# Reading a minibinder interface against a gp18 domain protein

The target was a Eubacteriales protein containing a cyanophage baseplate Pam3 plug gp18 domain, and the sequence used may cover just one domain. Its binding site combined strands, a short helix and extensive loops, with hydrophobic patches lying among charged side chains.

Target sequence: MTGYLLPVTGETWQVMTLDLSIGGEPFHAQAELRYLPAADQWFFSLWDHAAGELLVNMIPLICSRGEMNDLLRPFRHLRNGKGAGSLLCLRGTEEPSTRDPAGENLAEFRLLFLDEIPDEN

Starting 94-residue minibinder: MKKLKKLFTVSEYDEEYYQVWIKLFSDDEKGPEEILLNFIYENFDEKDILYIDTYYDTVAILVKKEAFIKFLKSKSNIEIIEGDEALVVKMYEN

Predicted complex (target, then binder):
Amino acid sequence: MTGYLLPVTGETWQVMTLDLSIGGEPFHAQAELRYLPAADQWFFSLWDHAAGELLVNMIPLICSRGEMNDLLRPFRHLRNGKGAGSLLCLRGTEEPSTRDPAGENLAEFRLLFLDEIPDEN
Amino acid sequence: MKKLKKLFTVSEYDEEYYQVWIKLFSDDEKGPEEILLNFIYENFDEKDILYIDTYYDTVAILVKKEAFIKFLKSKSNIEIIEGDEALVVKMYEN
């Protein structure tokens, strides 16, 4: 399992590339982060960069509250069941937060992308 | 002044389904998960929902587009705001 700490900034639209191996296959991903003022929420999108294909479209960032809460749970069927990795939103190195990324506070959070699905049993 | 109760973010999942994330704004500090699940099953047939899960005060669903559009047309206490990549729907207290 390899963890990738996403290099977030204060920009309301951020794009970054990830060179991953998921399910034993190369995955050249592009991640996007967007702030939507109307929702006062930050959103995540994931692309297969090589194919130019949108895989995950605009899911809100929700901070884990004591457990590892994988935001990509809805997408585990993708890529023939290999999934698209896992995404965790954590509040720095401190214990659980009841607050999610909103407004200008994104830098208070750590976005961790995992190339495997966290332990479910 | 109208009180915001729920905020929906709607995006395309595929040709048949919308991805909808619904955040609950509740004065009641008890049972946001139960409130959201009851809301979903009161407003949608289970067969129109491909996936449902909860994230604290938020529920995520993959729901048939026609079912979601019918739901929106049935409500009078909503405000729809178009975004670049997603539709934002604000639902207010009646």

All structures and binding outcomes here came from computation, with nothing measured. In each round, a script made substitutions in the current lead, the best design so far, and the variant was compared with that lead.

## Round 1: K90S

K90, on the binder's sixth strand, hydrogen-bonded to the backbone of A38 in the target's helix. With serine there, the design was predicted to bind much more weakly.

S90 kept no lasting hold on the target, probably because it was too short. The binder shifted, and its E12 and Q19 lost their hydrogen bonds to target N57. The starting design remained the lead.

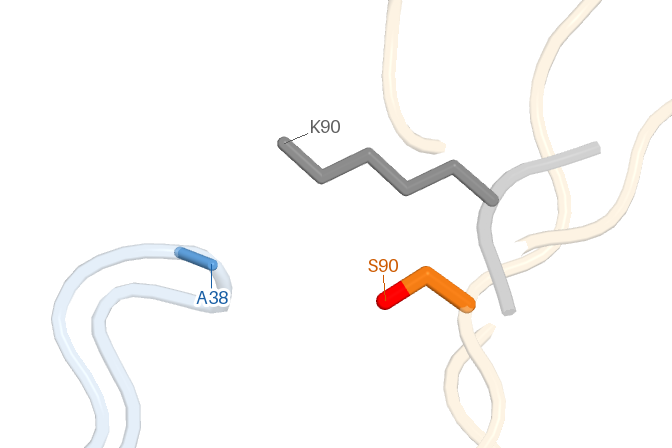
K90S beside target A38, with the old side chain in gray, the new one in orange and target residues in blue. In every panel, a dashed line is a polar contact in that particular model; the discussion ignores those that don't recur across predictions.

## Round 2: G83E

G83, on the binder's fifth strand, had no persistent contact with the target. The calculation favored glutamate, and this variant became the current lead.

E83 lay against target L36 and A38 and hydrogen-bonded to the A38 backbone. Glutamate seemed to suit the spot because its methylene groups can cover a nonpolar surface while its tip accepts a hydrogen bond. Elsewhere, binder Q19 gained a bond to the backbone of target M58, though contacts from binder Y13 to target F75 and binder A86 to target M58 lapsed.

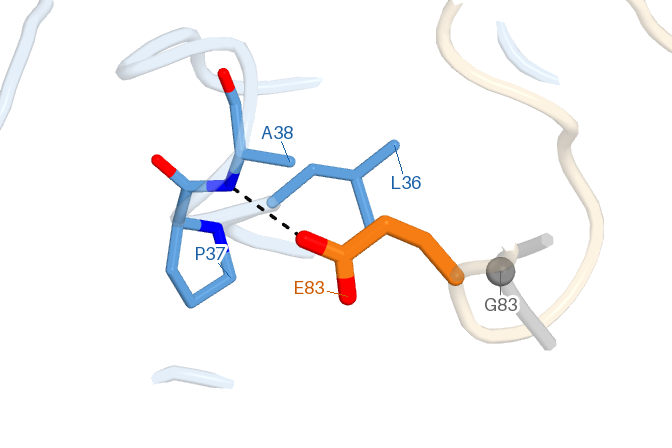
G83E with target L36, P37 and A38.

## Round 3: P32Y

P32 sat in the binder's first helix, clear of the target. Predicted binding was essentially unchanged with tyrosine.

Y32 did not engage the target either, so its ring apparently had nothing to add. The substitution was not kept.

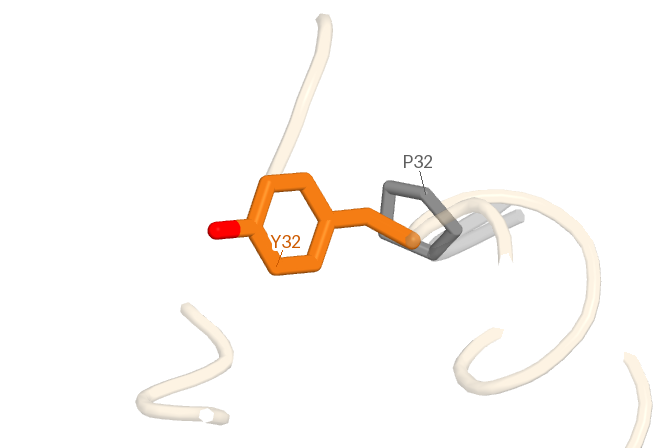
P32Y, with no target residue near enough to show.

## Round 4: E16D

E16 occupied a binder loop and made no regular contact with the target. The calculation had no real preference between it and aspartate.

D16 kept the negative charge and likewise stayed off the interface. The lead was unchanged.

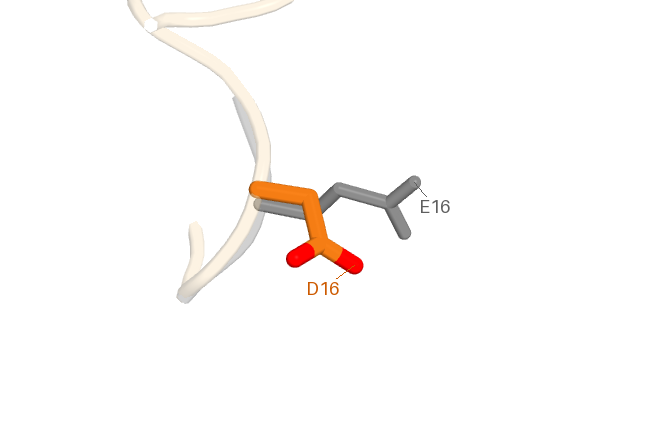
E16D, with no target residue close enough to draw.

## Round 5: E83A+D84T

Binder E83 touched target L36 and bonded to the A38 backbone, while D84, in the adjoining loop, formed a salt bridge with target R34. Replacing both was strongly disfavored by the calculation.

The variant could not be placed reliably on the target, so its contacts were unknown. Alanine cannot make a side-chain hydrogen bond and threonine cannot make a salt bridge, but either loss, or both, could have been responsible. The pair was discarded.

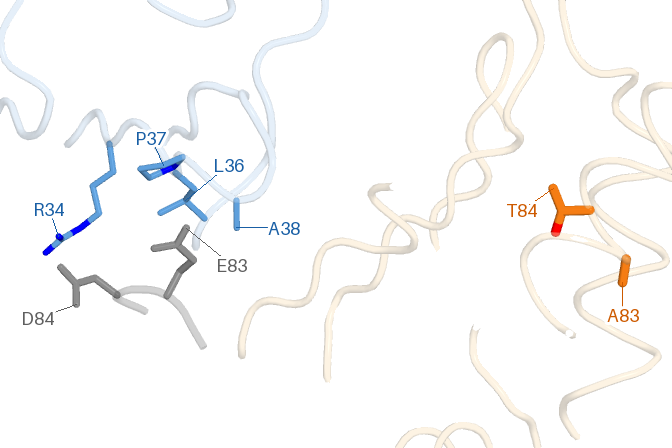
E83A+D84T laid onto the earlier design's pose, with target R34, L36, P37 and A38.

## Round 6: Y51G+D53Q

On the binder's third strand, Y51 rested against target P74 and D53 formed a salt bridge with target R73. The double variant was predicted to bind more weakly and was dropped.

G51 no longer reached the target. Q53 still touched and hydrogen-bonded to target R73, but without a charge, and binder T54 and Y55 lost their contacts with that arginine. Removing the ring from the proline and weakening the charge pairing were both plausible costs that this round could not separate.

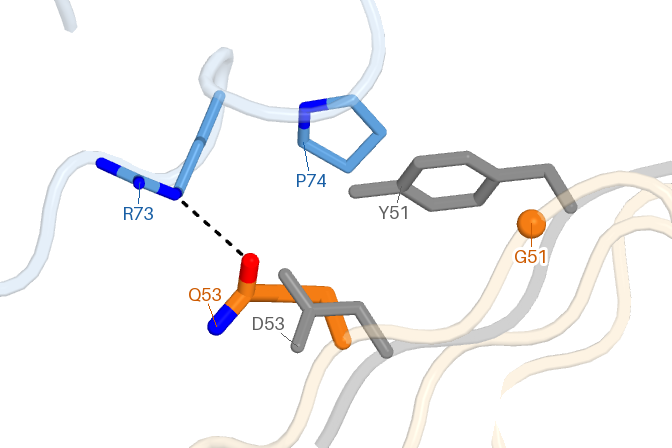
Y51G+D53Q with target R73 and P74.

## Round 7: E85D

E85, in the loop before the binder's sixth strand, leaned against target R34 and M58. Shortening it to aspartate left predicted binding about level.

D85 gave up the M58 contact and formed a salt bridge with target R34, perhaps an even trade. The lead kept E85.

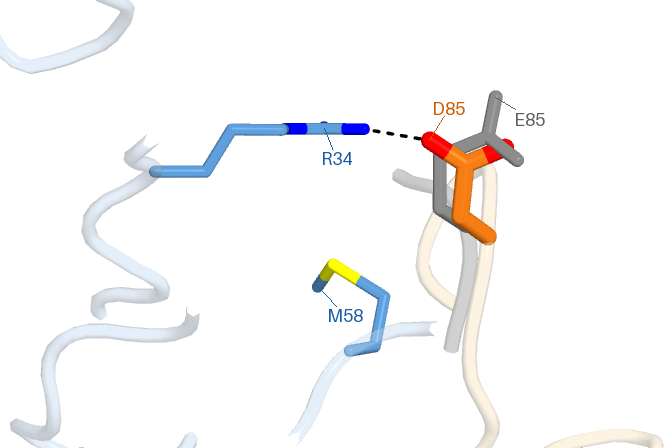
E85D with target R34 and M58.

## Round 8: E83V

Binder E83 covered target L36 and A38 and bonded to the latter's backbone. A much weaker interaction was predicted for valine, which was not adopted.

V83 touched only target L36. Farther away, binder Q19 lost its bonds to target N57 and M58, and binder T54 its bond to target R73. With glutamate preferred over both glycine and valine, this position appeared to need reach and a polar tip.

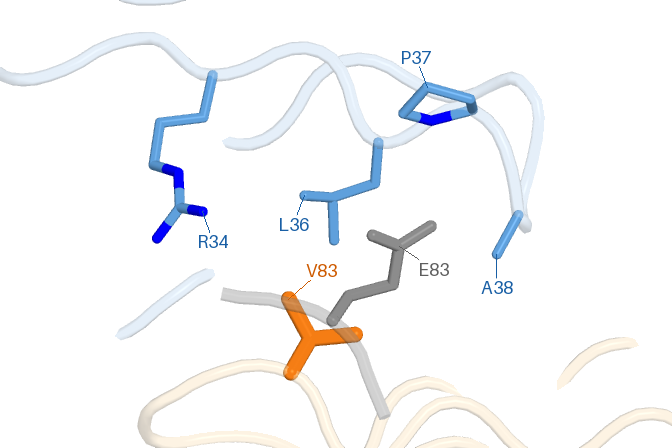
E83V with target R34, L36, P37 and A38.

## Round 9: K47E+A60M

Neither K47, in a binder loop, nor A60, on its fourth strand, made sustained contact with the target. Together, the substitutions were predicted to give tighter binding, and they joined G83E in the current lead.

E47 stayed off the interface, while binder M60 reached target P74. A flexible, nonpolar methionine is a natural partner for a proline ring, making that contact a plausible explanation. Neither substitution was tested alone, however, so the gain belonged to the pair.

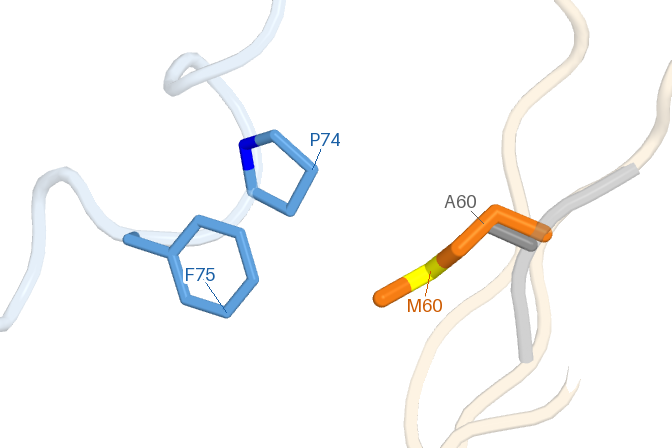
A60M with target P74 and F75.

## Round 10: E12I

E12, on the binder's first strand, used its backbone to hydrogen-bond with target N57. Isoleucine was neither favored nor disfavored.

I12 made the same bond, which probably explained why such a different side chain was tolerated. The lead retained E12.

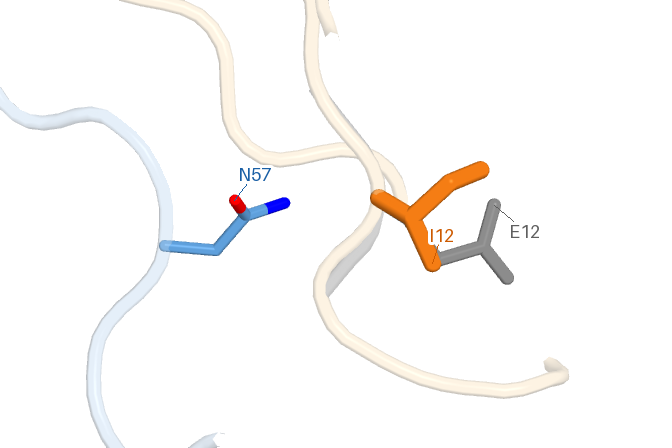
E12I beside target N57.

## Round 11: V88M

V88, on the binder's sixth strand, nestled against target A38 and A39. The calculation disfavored methionine, so valine stayed.

M88 touched the same alanines, but contacts rearranged elsewhere: binder E12 lost its bond to target N57, and binder Q19 its bond to target M58. The longer side chain may have nudged the binder out of position, though the local contacts alone did not explain the result.

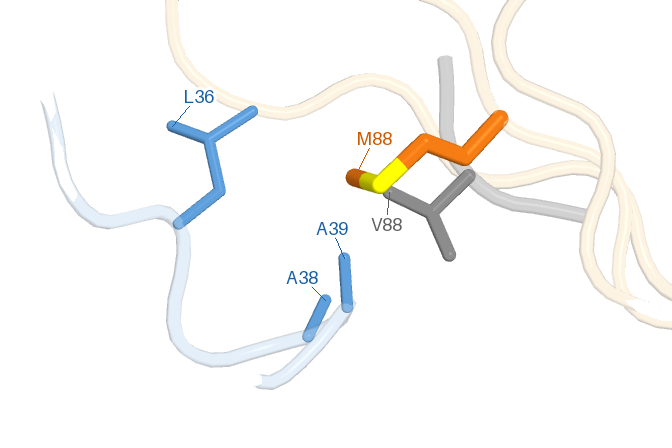
V88M with target L36, A38 and A39.

## Round 12: Y56M

From a binder loop, Y56 touched target I62, S64, R65 and N69, hydrogen-bonding to N69 and the R65 backbone. Methionine was predicted to bind about equally well.

M56 merely lay against target R65. The contacts did not explain why losing so much cost so little, but the tyrosine's hydrogen bonds appeared dispensable. The lead did not change.

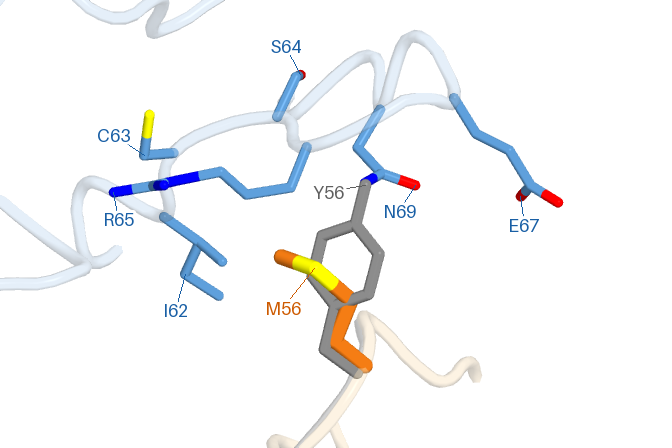
Y56M with target I62, C63, S64, R65, E67 and N69.

## Round 13: Q19H+E85D

Q19, on the binder's second strand, hydrogen-bonded to the backbone of target N57 and M58, while binder E85 touched target R34 and M58. Predicted binding weakened with this pair, and it was set aside.

H19 lay against target I59 without glutamine's bonds, and D85 again paired with target R34. Binder S11 picked up bonds to the same target backbone, but binder E12 and T54 lost theirs to target N57 and R73. Since E85D alone had been neutral in an earlier lead, histidine was the likelier cause.

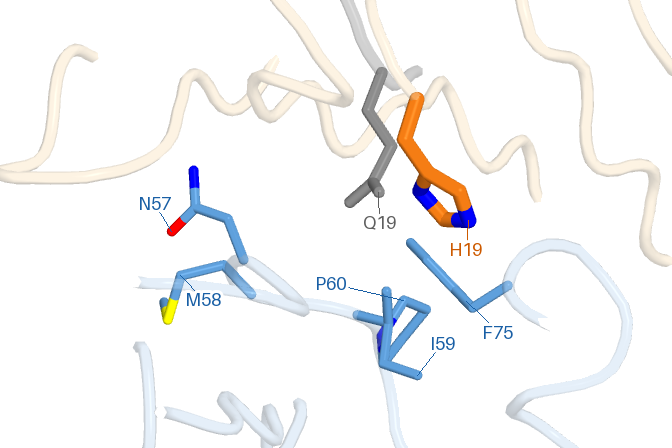
Q19H with target N57, M58, I59, P60 and F75.

## Round 14: Y55L+D57E

Y55, on the binder's third strand, touched target I62, N69, L71 and R73 and bonded to the D70 backbone. Binder D57, in the following loop, formed a salt bridge with target R65 but sat near the like-charged target D100. The calculation rated the variant about the same as the lead.

L55 kept only target I62 and N69. E57 added a salt bridge with target R99 while remaining near D100. A gain may have offset a loss, or both changes may have mattered little. Neither was carried forward.

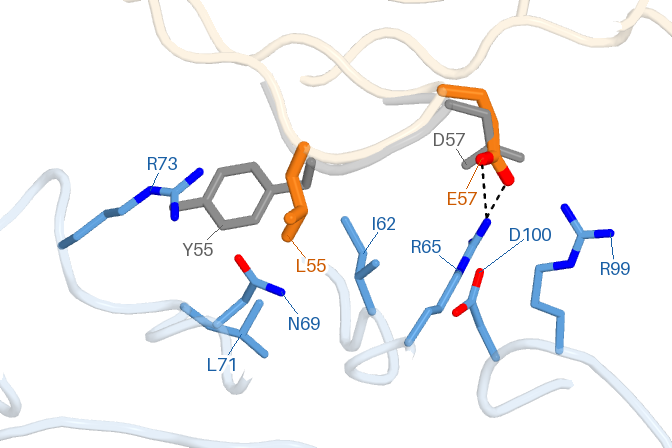
Y55L+D57E with target I62, R65, N69, L71, R73, R99 and D100.

## Round 15: Q19I

Binder Q19 bonded to the backbone of target N57 and M58. With isoleucine in its place, the design was predicted to bind more weakly.

I19 settled against target P74 and F75. As with histidine, binder S11 took over the backbone bonds while binder E12 and T54 lost theirs. Hydrophobic contact apparently could not replace an amide matched to the target's backbone, and Q19 remained.

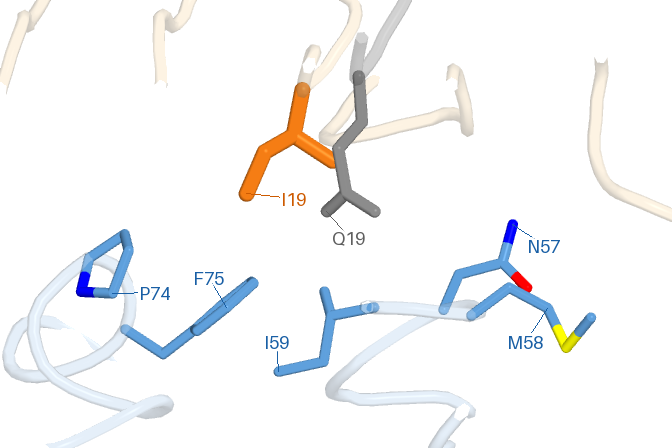
Q19I with target N57, M58, I59, P74 and F75.

## Round 16: T54M

T54, on the binder's third strand, hydrogen-bonded through its backbone to target R73. Methionine made no appreciable difference to predicted binding.

M54 preserved that bond and added nothing, suggesting that the main chain did the work here. The lead stayed as it was.

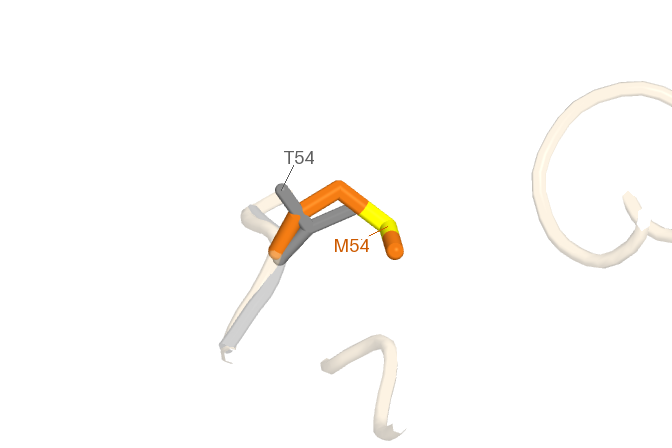
T54M, with no target residue near enough to be drawn.

## Round 17: Y56W+M60W

Binder Y56 contacted target I62, S64, R65 and N69, and binder M60 rested on target P74. The calculation heavily disfavored putting tryptophan at both positions.

W56 held only target R65, including its backbone bond, while W60 touched target P74 and F75. Binder Y55 moved from target L71 and R73 toward S64 and R65, and binder T54 lost its R73 bond. Since Y56M had shed similar contacts harmlessly, the bulk of one or both rings seemed a likelier problem. Both substitutions were rejected.

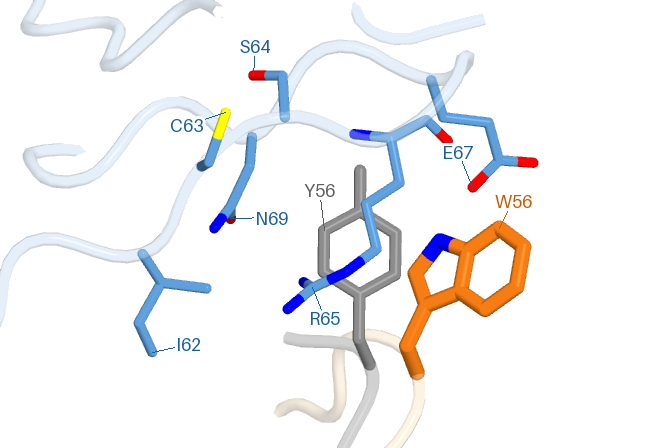
Y56W with target I62, C63, S64, R65, E67 and N69.

## Round 18: S11K+Q19L

S11, on the binder's first strand, only grazed target N57 and M58, whose backbone binder Q19 bonded to. This variant was predicted to bind far more weakly and was not retained.

K11 lay against target M58, while L19 just brushed target N57, I59 and F75. Binder E12 again lost its N57 bond. Unlike serine in the other Q19 variants, lysine supplied no replacement bonds, which may have deepened the loss, although the substitutions' separate effects were unknown.

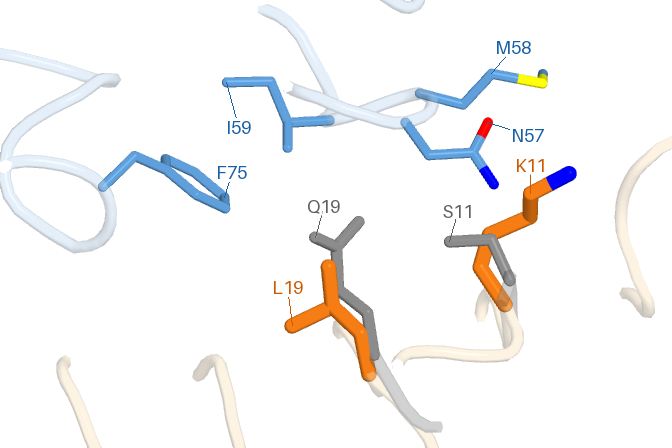
S11K+Q19L with target N57, M58, I59 and F75.

## The final design

The best design came from round 9 and carried K47E+A60M+G83E. It was predicted to bind much more tightly than the starting design, with a confidently modelled interface.

Final sequence: MKKLKKLFTVSEYDEEYYQVWIKLFSDDEKGPEEILLNFIYENFDEEDILYIDTYYDTVMILVKKEAFIKFLKSKSNIEIIEEDEALVVKMYEN

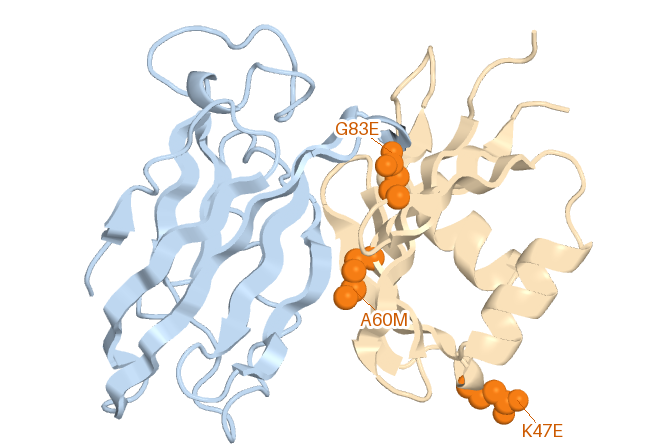
The final complex, with the target in pale blue, the binder in pale orange and side chains that differ from the start as orange spheres.

## What this target wants

The predictions favored polar side chains able to reach the target's backbone: glutamate at binder position 83 for target A38, and glutamine at 19 for target N57 and M58. Near the target's helix, they preferred compact valine to methionine at binder 88. They also preferred lysine to serine at 90 in the starting design, although its hydrogen bond was absent from the final model.

Evidence from paired substitutions was less specific, but supported acidic binder residues at 53 and 84 facing target R73 and R34, with Y51 and M60 covering target P74. Binder W21 lay on target I59, P60 and I62 but was never varied. Binder positions 12 and 54 bonded through their backbones and tolerated new side chains, while 56 and 85 accepted methionine and aspartate, respectively.

The calculations argued against trading the hydrogen-bonding side chains at binder 19 or 83 for hydrophobic ones, and against tryptophans at 56 and 60 together.